The target is a DED domain-containing protein from an unclassified Rotaria, possibly a single domain of it.

Target sequence: MSGDFDFRALLLKIQDLLSDNDRHRFLFLLGEDVPRYLRDDPSLSGTLHVLESLFEQAIISNQDCDYLIKAFKKIHCNDAAKRLEGSFLQSLAKIRI

Starting nanobody, numbered sequentially along the chain: QVQLQESGGGLVQAGGSLRLSCAASGSLSGFVRMDWDRQAPGKQRELVATIMKRFIALYADSVKGRFTISRDNAKNTVYLQMNSLKPEDTAVYYCNAVLRVSRLGTEEYWGQGTQVTVSS

Folding the sequences together gives this model.
């Protein structure tokens, strides 16, 4: 199982914790980094399409997630930011073993 | 090709401070993050701190509150400020740069290490 699969699973868990208002703020913050029609759908499905767009643009990956960490902090979703930080740090530590 | 050179190691008494530097030469195109690791004799290499391209910094629990990682893009240099040093911090400290080389691929570059010795 690749690190990408585990990272996507983590993002699903984090998205399940966000309220509709959190998703609205998240999509507004991303601005022109995503296509306009994706920014108007704060559902889980719309948000997953936005995340896929970020992967396709190489803005995020299992090695490169600070874009999302900053985004969650900016919209005051600090629990989401901390969960992402913690899981990423743990994955880096395991690579050394 | 990227080459990393650590410096700033040495002998220091417990409670003291050191500042490590990791200077990068060559192209940092595709830069993702820089890590500091350490390895004590007979132990496995462990992550100490990481700083990402957007300046998010994360720390191992053993050094939180004592160590600070920072980056100076103008000098292509990453620093590790180590305060309140303990004998258990004695190790060779290595820097590591991670660069994206394709949409799905990364490469890692390692320095040769700098010795830090903390006496009681």
């Amino acid at each position: 199982m690749s690190g990408d699969f585990d990272f996507r699973a983590l993002l699903l868990k984090i998205q399940d914790l966000l309220s509709d208002n959190d998703r609205h703020r998240f999509l507004f913050l991303l601005g022109e980094d995503v296509p306009r029609y994706l920014r108007d759908d704060p559902s889980l499905s719309g948000t997953l399409h936005v995340l896929e767009s970020l992967f396709e643009q190489a803005i995020i990956s299992n090695q490169d997630c600070d874009y999302l960490i900053k985004a969650f902090k900016k919209i005051h979703c600090n629990d989401a930011a901390k969960r992402l930080e913690g899981s990423f740090l743990q994955s880096l530590a395991k690579i050394r073993i | 090709q990227v080459q990393l050179q650590e410096s700033g190691g040495g002998l220091v008494q417990a409670g003291g401070s050191l500042r490590l530097s990791c200077a990068a030469s060559g192209s940092l195109s595709g830069f993702v993050r820089m890590d500091w690791d350490r390895q004590a004799p007979g132990k496995q290499r462990e992550l100490v701190a990481t700083i990402m391209k957007r300046f998010i910094a994360l720390y191992a629990d053993s050094v939180k509150g004592r160590f600070t990682i920072s980056r100076d893009n103008a000098k292509n240099t990453v620093y590790l400020q180590m305060n309140s040093l303990k004998p258990e911090d004695t190790a060779v400290y290595y820097c590591n740069a991670v660069l994206r080389v394709s949409r799905l691929g990364t490469e890692e570059y390692w320095g040769q290490g700098t010795q830090v010795t903390v006496s009681s």

Every structure and every change in binding described here is a prediction, not a measurement.

The R33H/R54K variant is predicted to bind far less strongly than the starting design, which remains the current lead. In CDR1, His33 still rests on the target's Phe88 and Leu92 but lacks the hydrogen bond from Arg33 to the target's Gln63. In CDR2, Lys54 keeps its charge yet loses the salt bridges of Arg54 to the target's Asp64 and Asp66, although neighboring Lys53 now pairs with Asp66. Either substitution could be responsible.

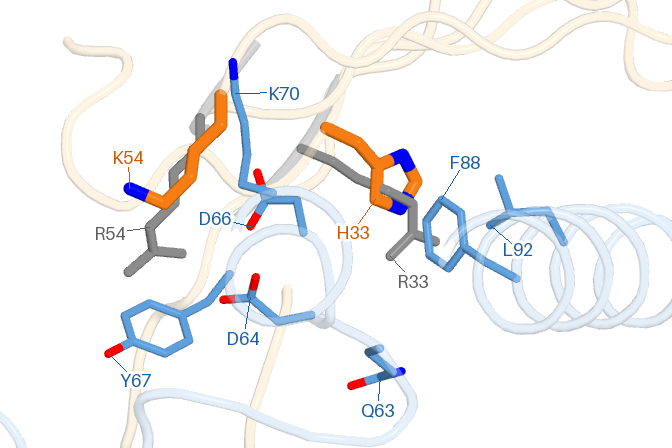
R33H and R54K near the target's Gln63, Asp64, Asp66 and Phe88, with old side chains gray, new ones orange and target residues blue. In every panel, a dashed line is a polar contact in that particular model; the text goes by what most predictions agree on, which may be fewer bonds.

R54S/L58F/Y59H/T106I likely makes a much poorer binder than the current lead. No reliable complex emerges, so only the former contacts can be read. Serine is too short to cover the target's Asp66 and Tyr67 as Arg54 does, and phenylalanine adds bulk where Leu58 meets the target's Glu85 and Leu89. Tyr59 only grazes that leucine, while Thr106 in CDR3 lies against the target's Gln63.

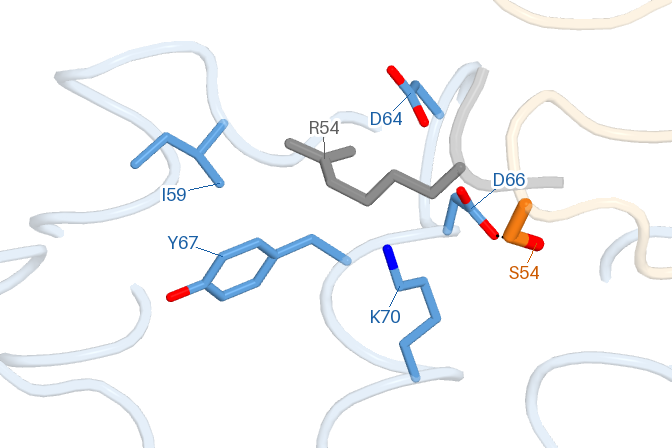
R54S near the target's Asp64, Asp66, Tyr67 and Lys70.

Compared with the current lead, the binder carrying R33Y/L58F shows a large loss of predicted affinity. Its placement on the target is uncertain. Both substitutions put rigid rings where more flexible side chains meet the target's helical Phe88, Leu89 and Leu92. A hydrophobic surface need not have room for an aromatic group, and poor fit is one possible explanation.

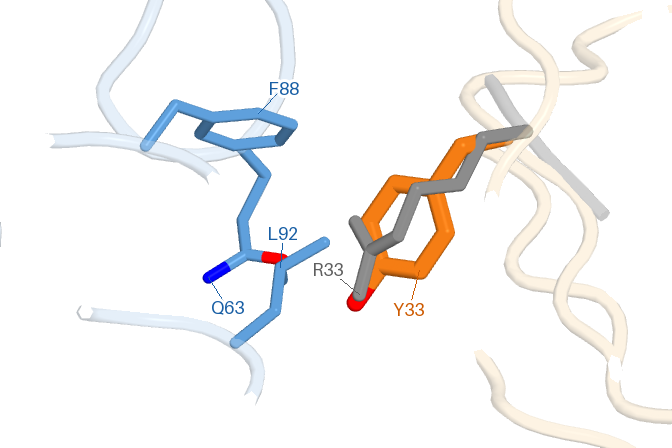
R33Y, laid onto the earlier design's pose, near the target's Gln63, Phe88 and Leu92.

Introduced into the current lead, R54Y/R100K is expected to impair binding. Tyr54 preserves the packing on the target's Asp66 and Tyr67 and the backbone hydrogen bond to Asp66, but gives up the salt bridges and the bond to the target's Lys70. In CDR3, Lys100 merely leans on the target's Ala58, whereas Arg100 bonds to its Ser61 and Asp64. Losing partners for Asp64 from both loops at once may be the cost.

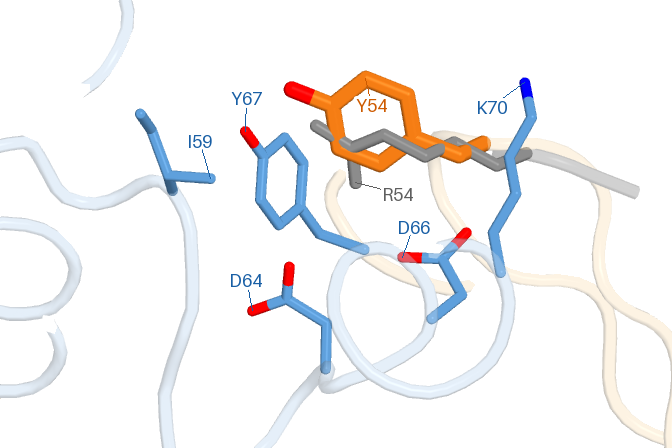
R54Y near the target's Asp64, Asp66, Tyr67 and Lys70.

With R33K/R54E, the modelled binder holds the target far less firmly, and its orientation is unresolved. Glutamate brings a negative charge to the position facing the target's Asp64 and Asp66, where repulsion is plausible. Lys33 retains a positive charge but lacks the flat guanidinium group of arginine, which may matter for bonding to the target's Gln63.

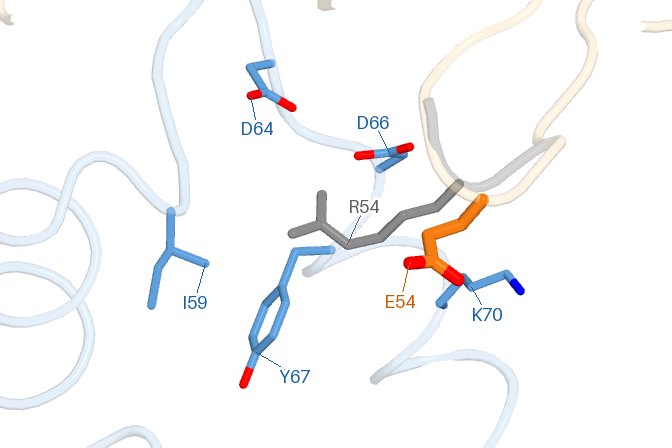
R54E, laid onto the earlier design's pose, near the target's Asp64, Asp66 and Lys70.

The R33S/R54I variant looks, in prediction, like a long step backward, with no dependable binding geometry. Ser33 probably cannot span the target's Gln63, Phe88 and Leu92. Ile54 branches close to the backbone and offers no polar group to the target's aspartates. The two effects cannot be separated.

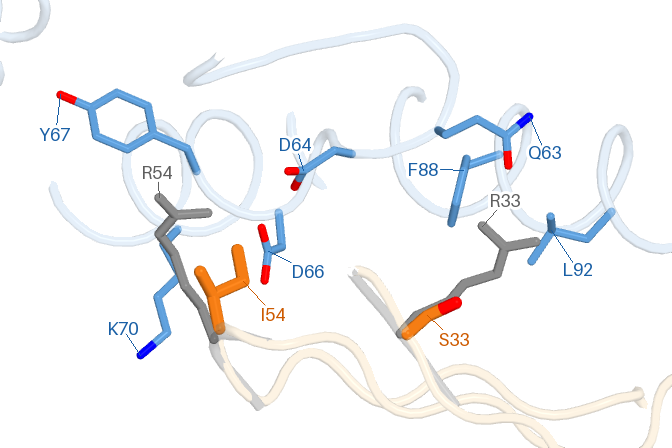
R33S and R54I, laid onto the earlier design's pose, near the target's Gln63, Asp64, Asp66 and Phe88.

It seems from the prediction that D35E/R54D/I56M/L58D binds far more weakly than the current lead. No convincing arrangement is found. Asp54 would face the target's aspartates, and Asp58 would replace a hydrophobic contact with a negative charge beside the target's Glu85. Both suggest repulsion. The other substitutions lengthen side chains that pair with the target's Arg96 (Asp35) or rest on its Asp66 and Ile69 (Ile56).

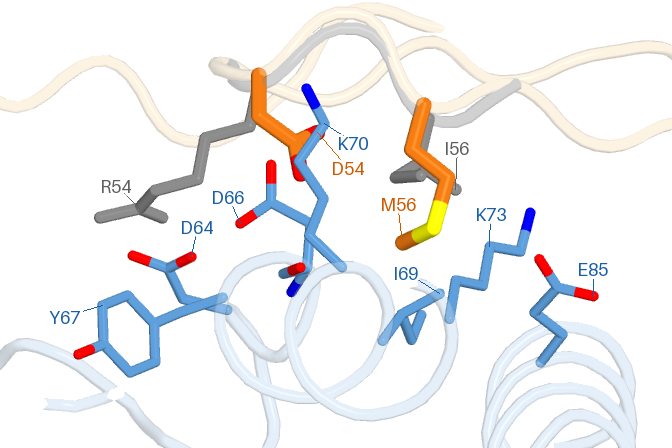
R54D and I56M, laid onto the earlier design's pose, near the target's Asp64, Asp66 and Ile69.

K53R/R100H likely yields a better binder, and it becomes the current lead. In CDR2, Arg53 keeps the salt bridge to the target's Asp64 and trades a backbone hydrogen bond to Asp66 for a bond to the backbone of the target's Ala58. His100 gives up the polar contacts of Arg100 and simply rests on the target's Ser61. The binder's Met52 and Val98 gain packing on the target's Asp64 and Gln63, respectively. A closer fit around this target loop may explain the gain, though neither substitution is tested alone.

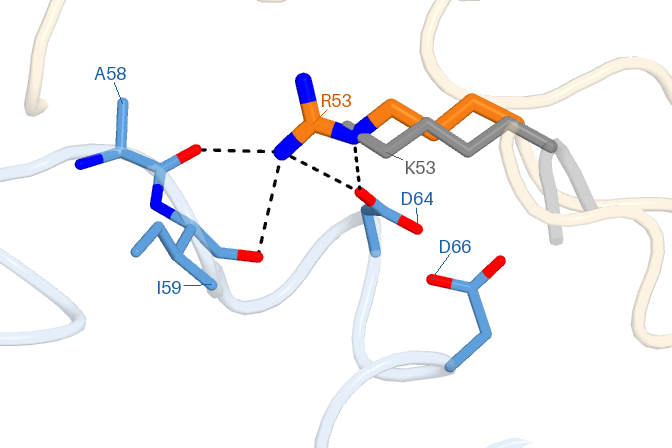
K53R near the target's Ala58, Asp64 and Asp66.

Relative to the new lead, the binder carrying R54W/N96D shows a steep fall in computed affinity. Trp54 retains the backbone hydrogen bonds to the target's Asp66 and Lys70 but loses the salt bridges and the packing on Lys70. At the base of CDR3, Asp96 gains a salt bridge to the target's Arg96, which the binder's Asp35 and Asp37 already engage. Crowded negative charges or the bulky indole could be at fault, but the contacts do not settle it.

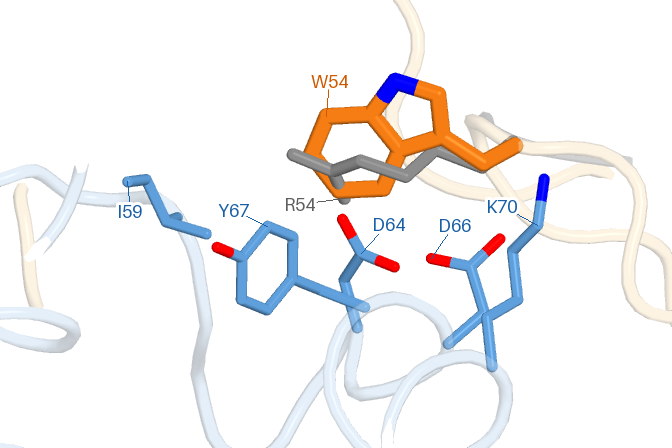
R54W near the target's Asp66, Tyr67 and Lys70.

Swapped into the current lead, R54A/L58G is predicted to impair binding severely, leaving no trustworthy model of the complex. Both substitutions strip side chains from CDR2. The packing of Arg54 on the target's Asp66, Tyr67 and Lys70 presumably goes, along with its salt bridges and the cover that Leu58 gives the target's Leu89.

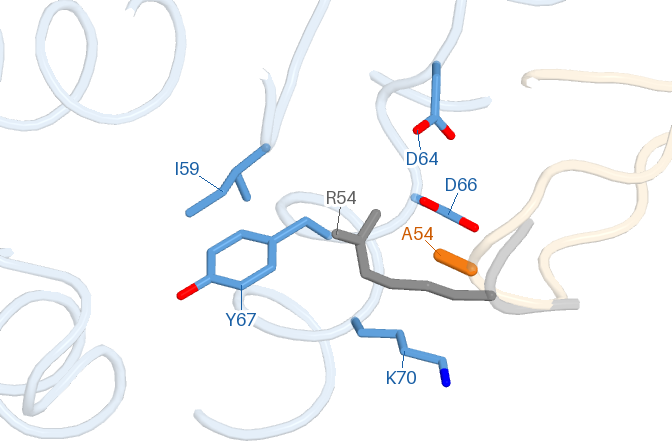
R54A, laid onto the earlier design's pose, near the target's Asp66, Tyr67 and Lys70.

With M52L/I56T, the binder is expected to hold the target about as firmly as the current lead, which is retained. Leu52 keeps contact with the target's Asp66 and Phe88 but not with its Asp64 and Cys65. Thr56 exchanges some packing for hydrogen bonds to Asp66 through both hydroxyl and backbone, and the backbone of the binder's Phe55 joins in. These gains may be offset elsewhere, as Arg33, Arg53 and Arg54 lose polar contacts with the target's loop residues.

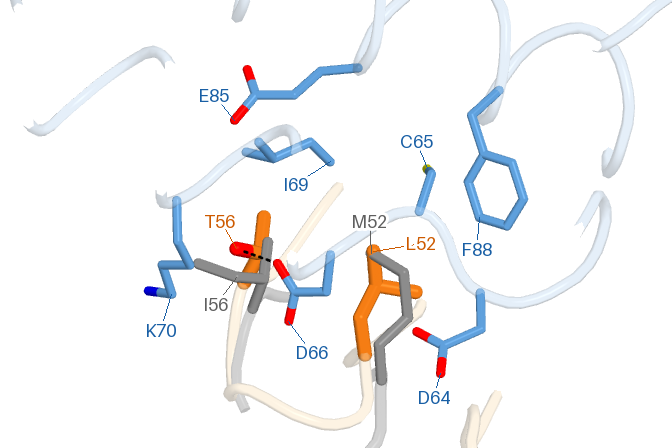
M52L and I56T near the target's Cys65, Asp66, Ile69 and Phe88.

The D35E/T106Y variant looks like a major setback in the prediction. Glu35 maintains the salt bridge to the target's Arg96, and Tyr106 adds a hydrogen bond to the target's Ser61 while still lying against its Gln63. Elsewhere, however, Arg53 loses its bond to the target's Ala58, and Arg54 its salt bridge to Asp64. The preceding variant loses these too without a net penalty, so they hardly explain so large a drop.

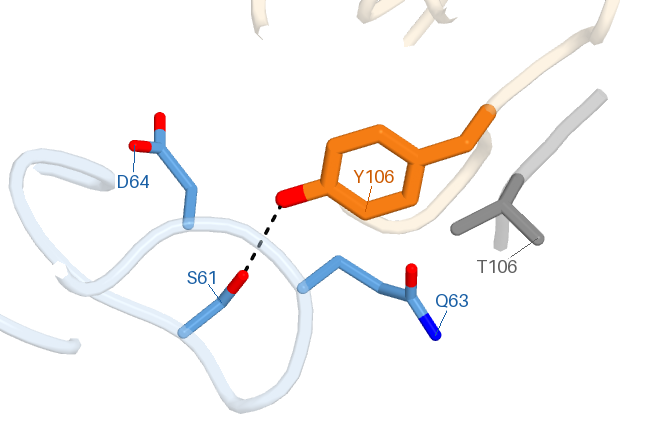
T106Y near the target's Ser61, Gln63 and Asp64.

The R54Y/I56T variant is predicted to bind more strongly than the current lead, and replaces it. Tyr54 forms no salt bridges, but it packs on the target's Asp66, Tyr67 and Lys70 and keeps the backbone hydrogen bonds. Thr56 and the backbone of the binder's Phe55 bond to Asp66, while Arg53 releases the target's Ala58. Position 54 evidently needs no positive charge in this setting. Both substitutions have appeared with other partners without a gain, so they may be complementary, with threonine satisfying the aspartate that arginine leaves behind.

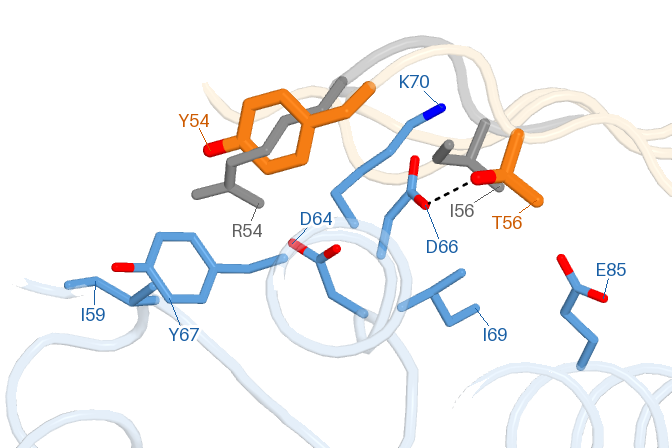
R54Y and I56T near the target's Asp66, Tyr67, Ile69 and Lys70.

M52L/F55G/H100R/T106V likely gives a better binder than the current lead, and all four substitutions are carried forward. Arg100 restores a salt bridge to the target's Asp64 and packs on its Ala58, where His100 now makes only glancing contact. Gly55 keeps the backbone hydrogen bond to the target's Asp66 and may ease the CDR2 turn, although Tyr54 loses its bond to the target's Lys70. Leu52 keeps the packing on the target's Asp66 and Phe88, and Val106 that on its Gln63. No single substitution can take the credit.

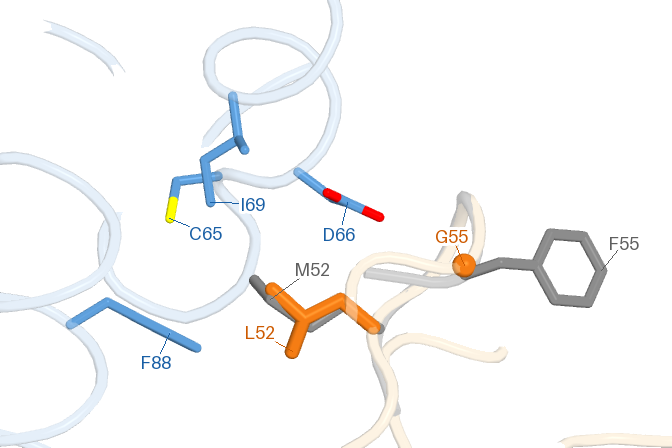
M52L and F55G near the target's Cys65, Asp66, Ile69 and Phe88.

Against this lead, the binder carrying T56W/R100Y shows a large loss of predicted affinity, and no credible docked structure is obtained. Tryptophan replaces the small hydroxyl-bearing side chain that bonds to the target's Asp66, and may be too large for the site. Tyrosine removes a positive charge beside the target's Asp64, though the earlier His100 lead suggests that this salt bridge can be spared.

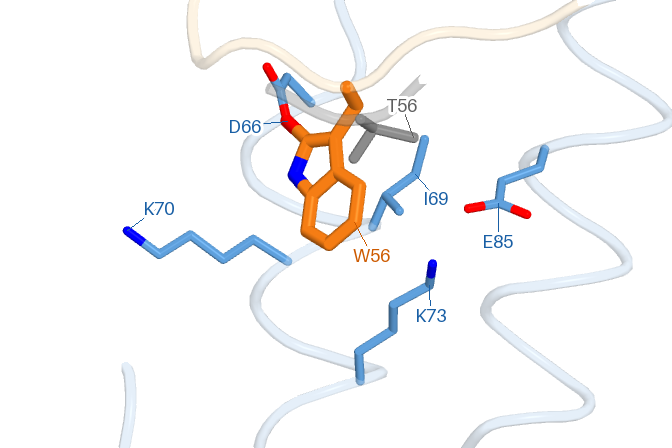
T56W near the target's Asp66, Ile69 and Lys70.

Placed in the current lead, L52Q/Y59A/R100K/V106I is computed to weaken binding greatly. Gln52 still touches the target's Asp66 and Phe88, but sets a polar amide against the aromatic ring, and Arg33 loses its own contact with that ring. Lys100 bonds to the backbone of the target's Ala58 instead of pairing with Asp64. Ala59 and Ile106 keep their predecessors' contacts. Poorer hydrophobic cover of Phe88 is a plausible contributor.

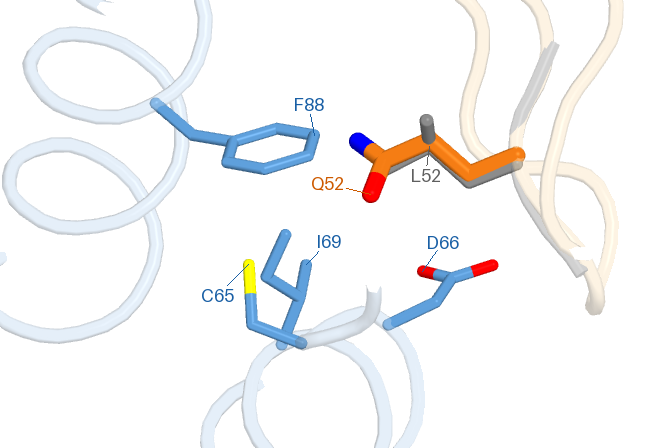
L52Q near the target's Asp66, Ile69 and Phe88.

With T56S/Y59H, the modelled binder holds the target about as firmly as the current lead, which stays in place. Ser56 reproduces the hydrogen bonds to the target's Asp66, suggesting that the hydroxyl matters more than the methyl group of threonine. His59, like Tyr59, only brushes the target's Leu89. Arg100 loses its salt bridge to the target's Asp64 without an evident net cost.

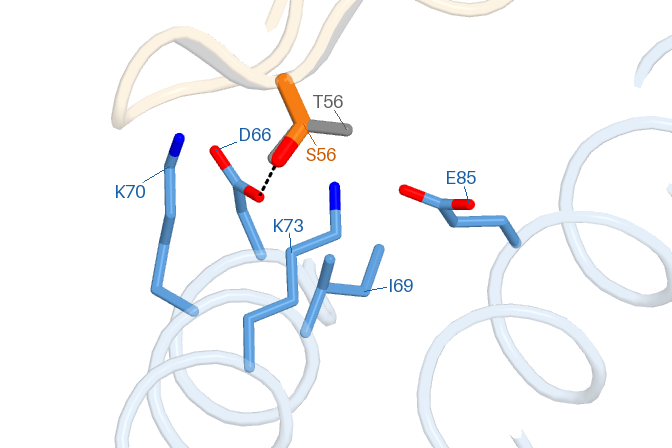
T56S near the target's Asp66, Ile69 and Lys70.

The best design overall carries M52L/K53R/R54Y/F55G/I56T/T106V, with position 100 returned to arginine. It is predicted to bind far more strongly than the starting design, through a confidently modelled interface.

Final sequence: QVQLQESGGGLVQAGGSLRLSCAASGSLSGFVRMDWDRQAPGKQRELVATILRYGTALYADSVKGRFTISRDNAKNTVYLQMNSLKPEDTAVYYCNAVLRVSRLGVEEYWGQGTQVTVSS

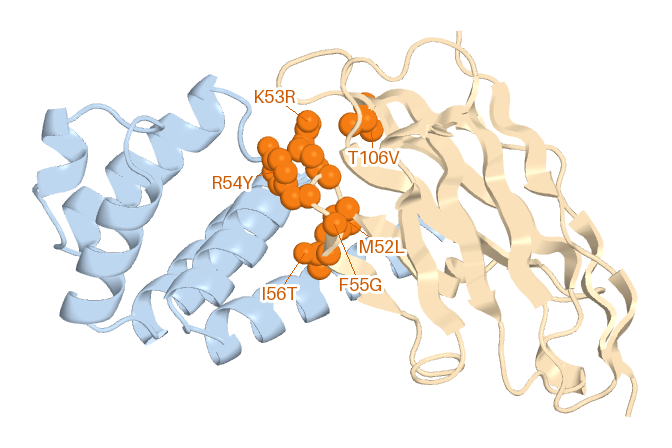
The final complex, with the target pale blue, the binder pale orange and side chains that differ from the start shown as orange spheres.

The predictions favor a binder whose CDR2 surrounds the target's Asp66 with hydrogen bonds, from the backbone at positions 54 to 56 and from a small hydroxyl side chain, threonine or serine, at 56. Tyrosine at 54, accompanied by Thr56, covers the target's Tyr67 and Lys70, and glycine suffices at 55. The target's Asp64 is best served by arginine at 53 and, less critically, at 100, while Val106 rests on the target's Gln63.

On the helical face, the predictions favor leucine or methionine at 52 against the target's Phe88, leucine at 58 against its Leu89, and arginine at 33 to span its Gln63, Phe88 and Leu92. The binder's Asp35 and framework Asp37 pair with the target's Arg96, with Leu47 and Thr50 packing on the target's Leu92.

The changes to avoid are replacement of Arg33 or Leu58, small or acidic residues at 54, tryptophan at 54 or 56, glutamine at 52, glutamate at 35 and lysine at 100. Each appears only in variants predicted to bind less well, but always alongside other substitutions, so each warning remains an inference.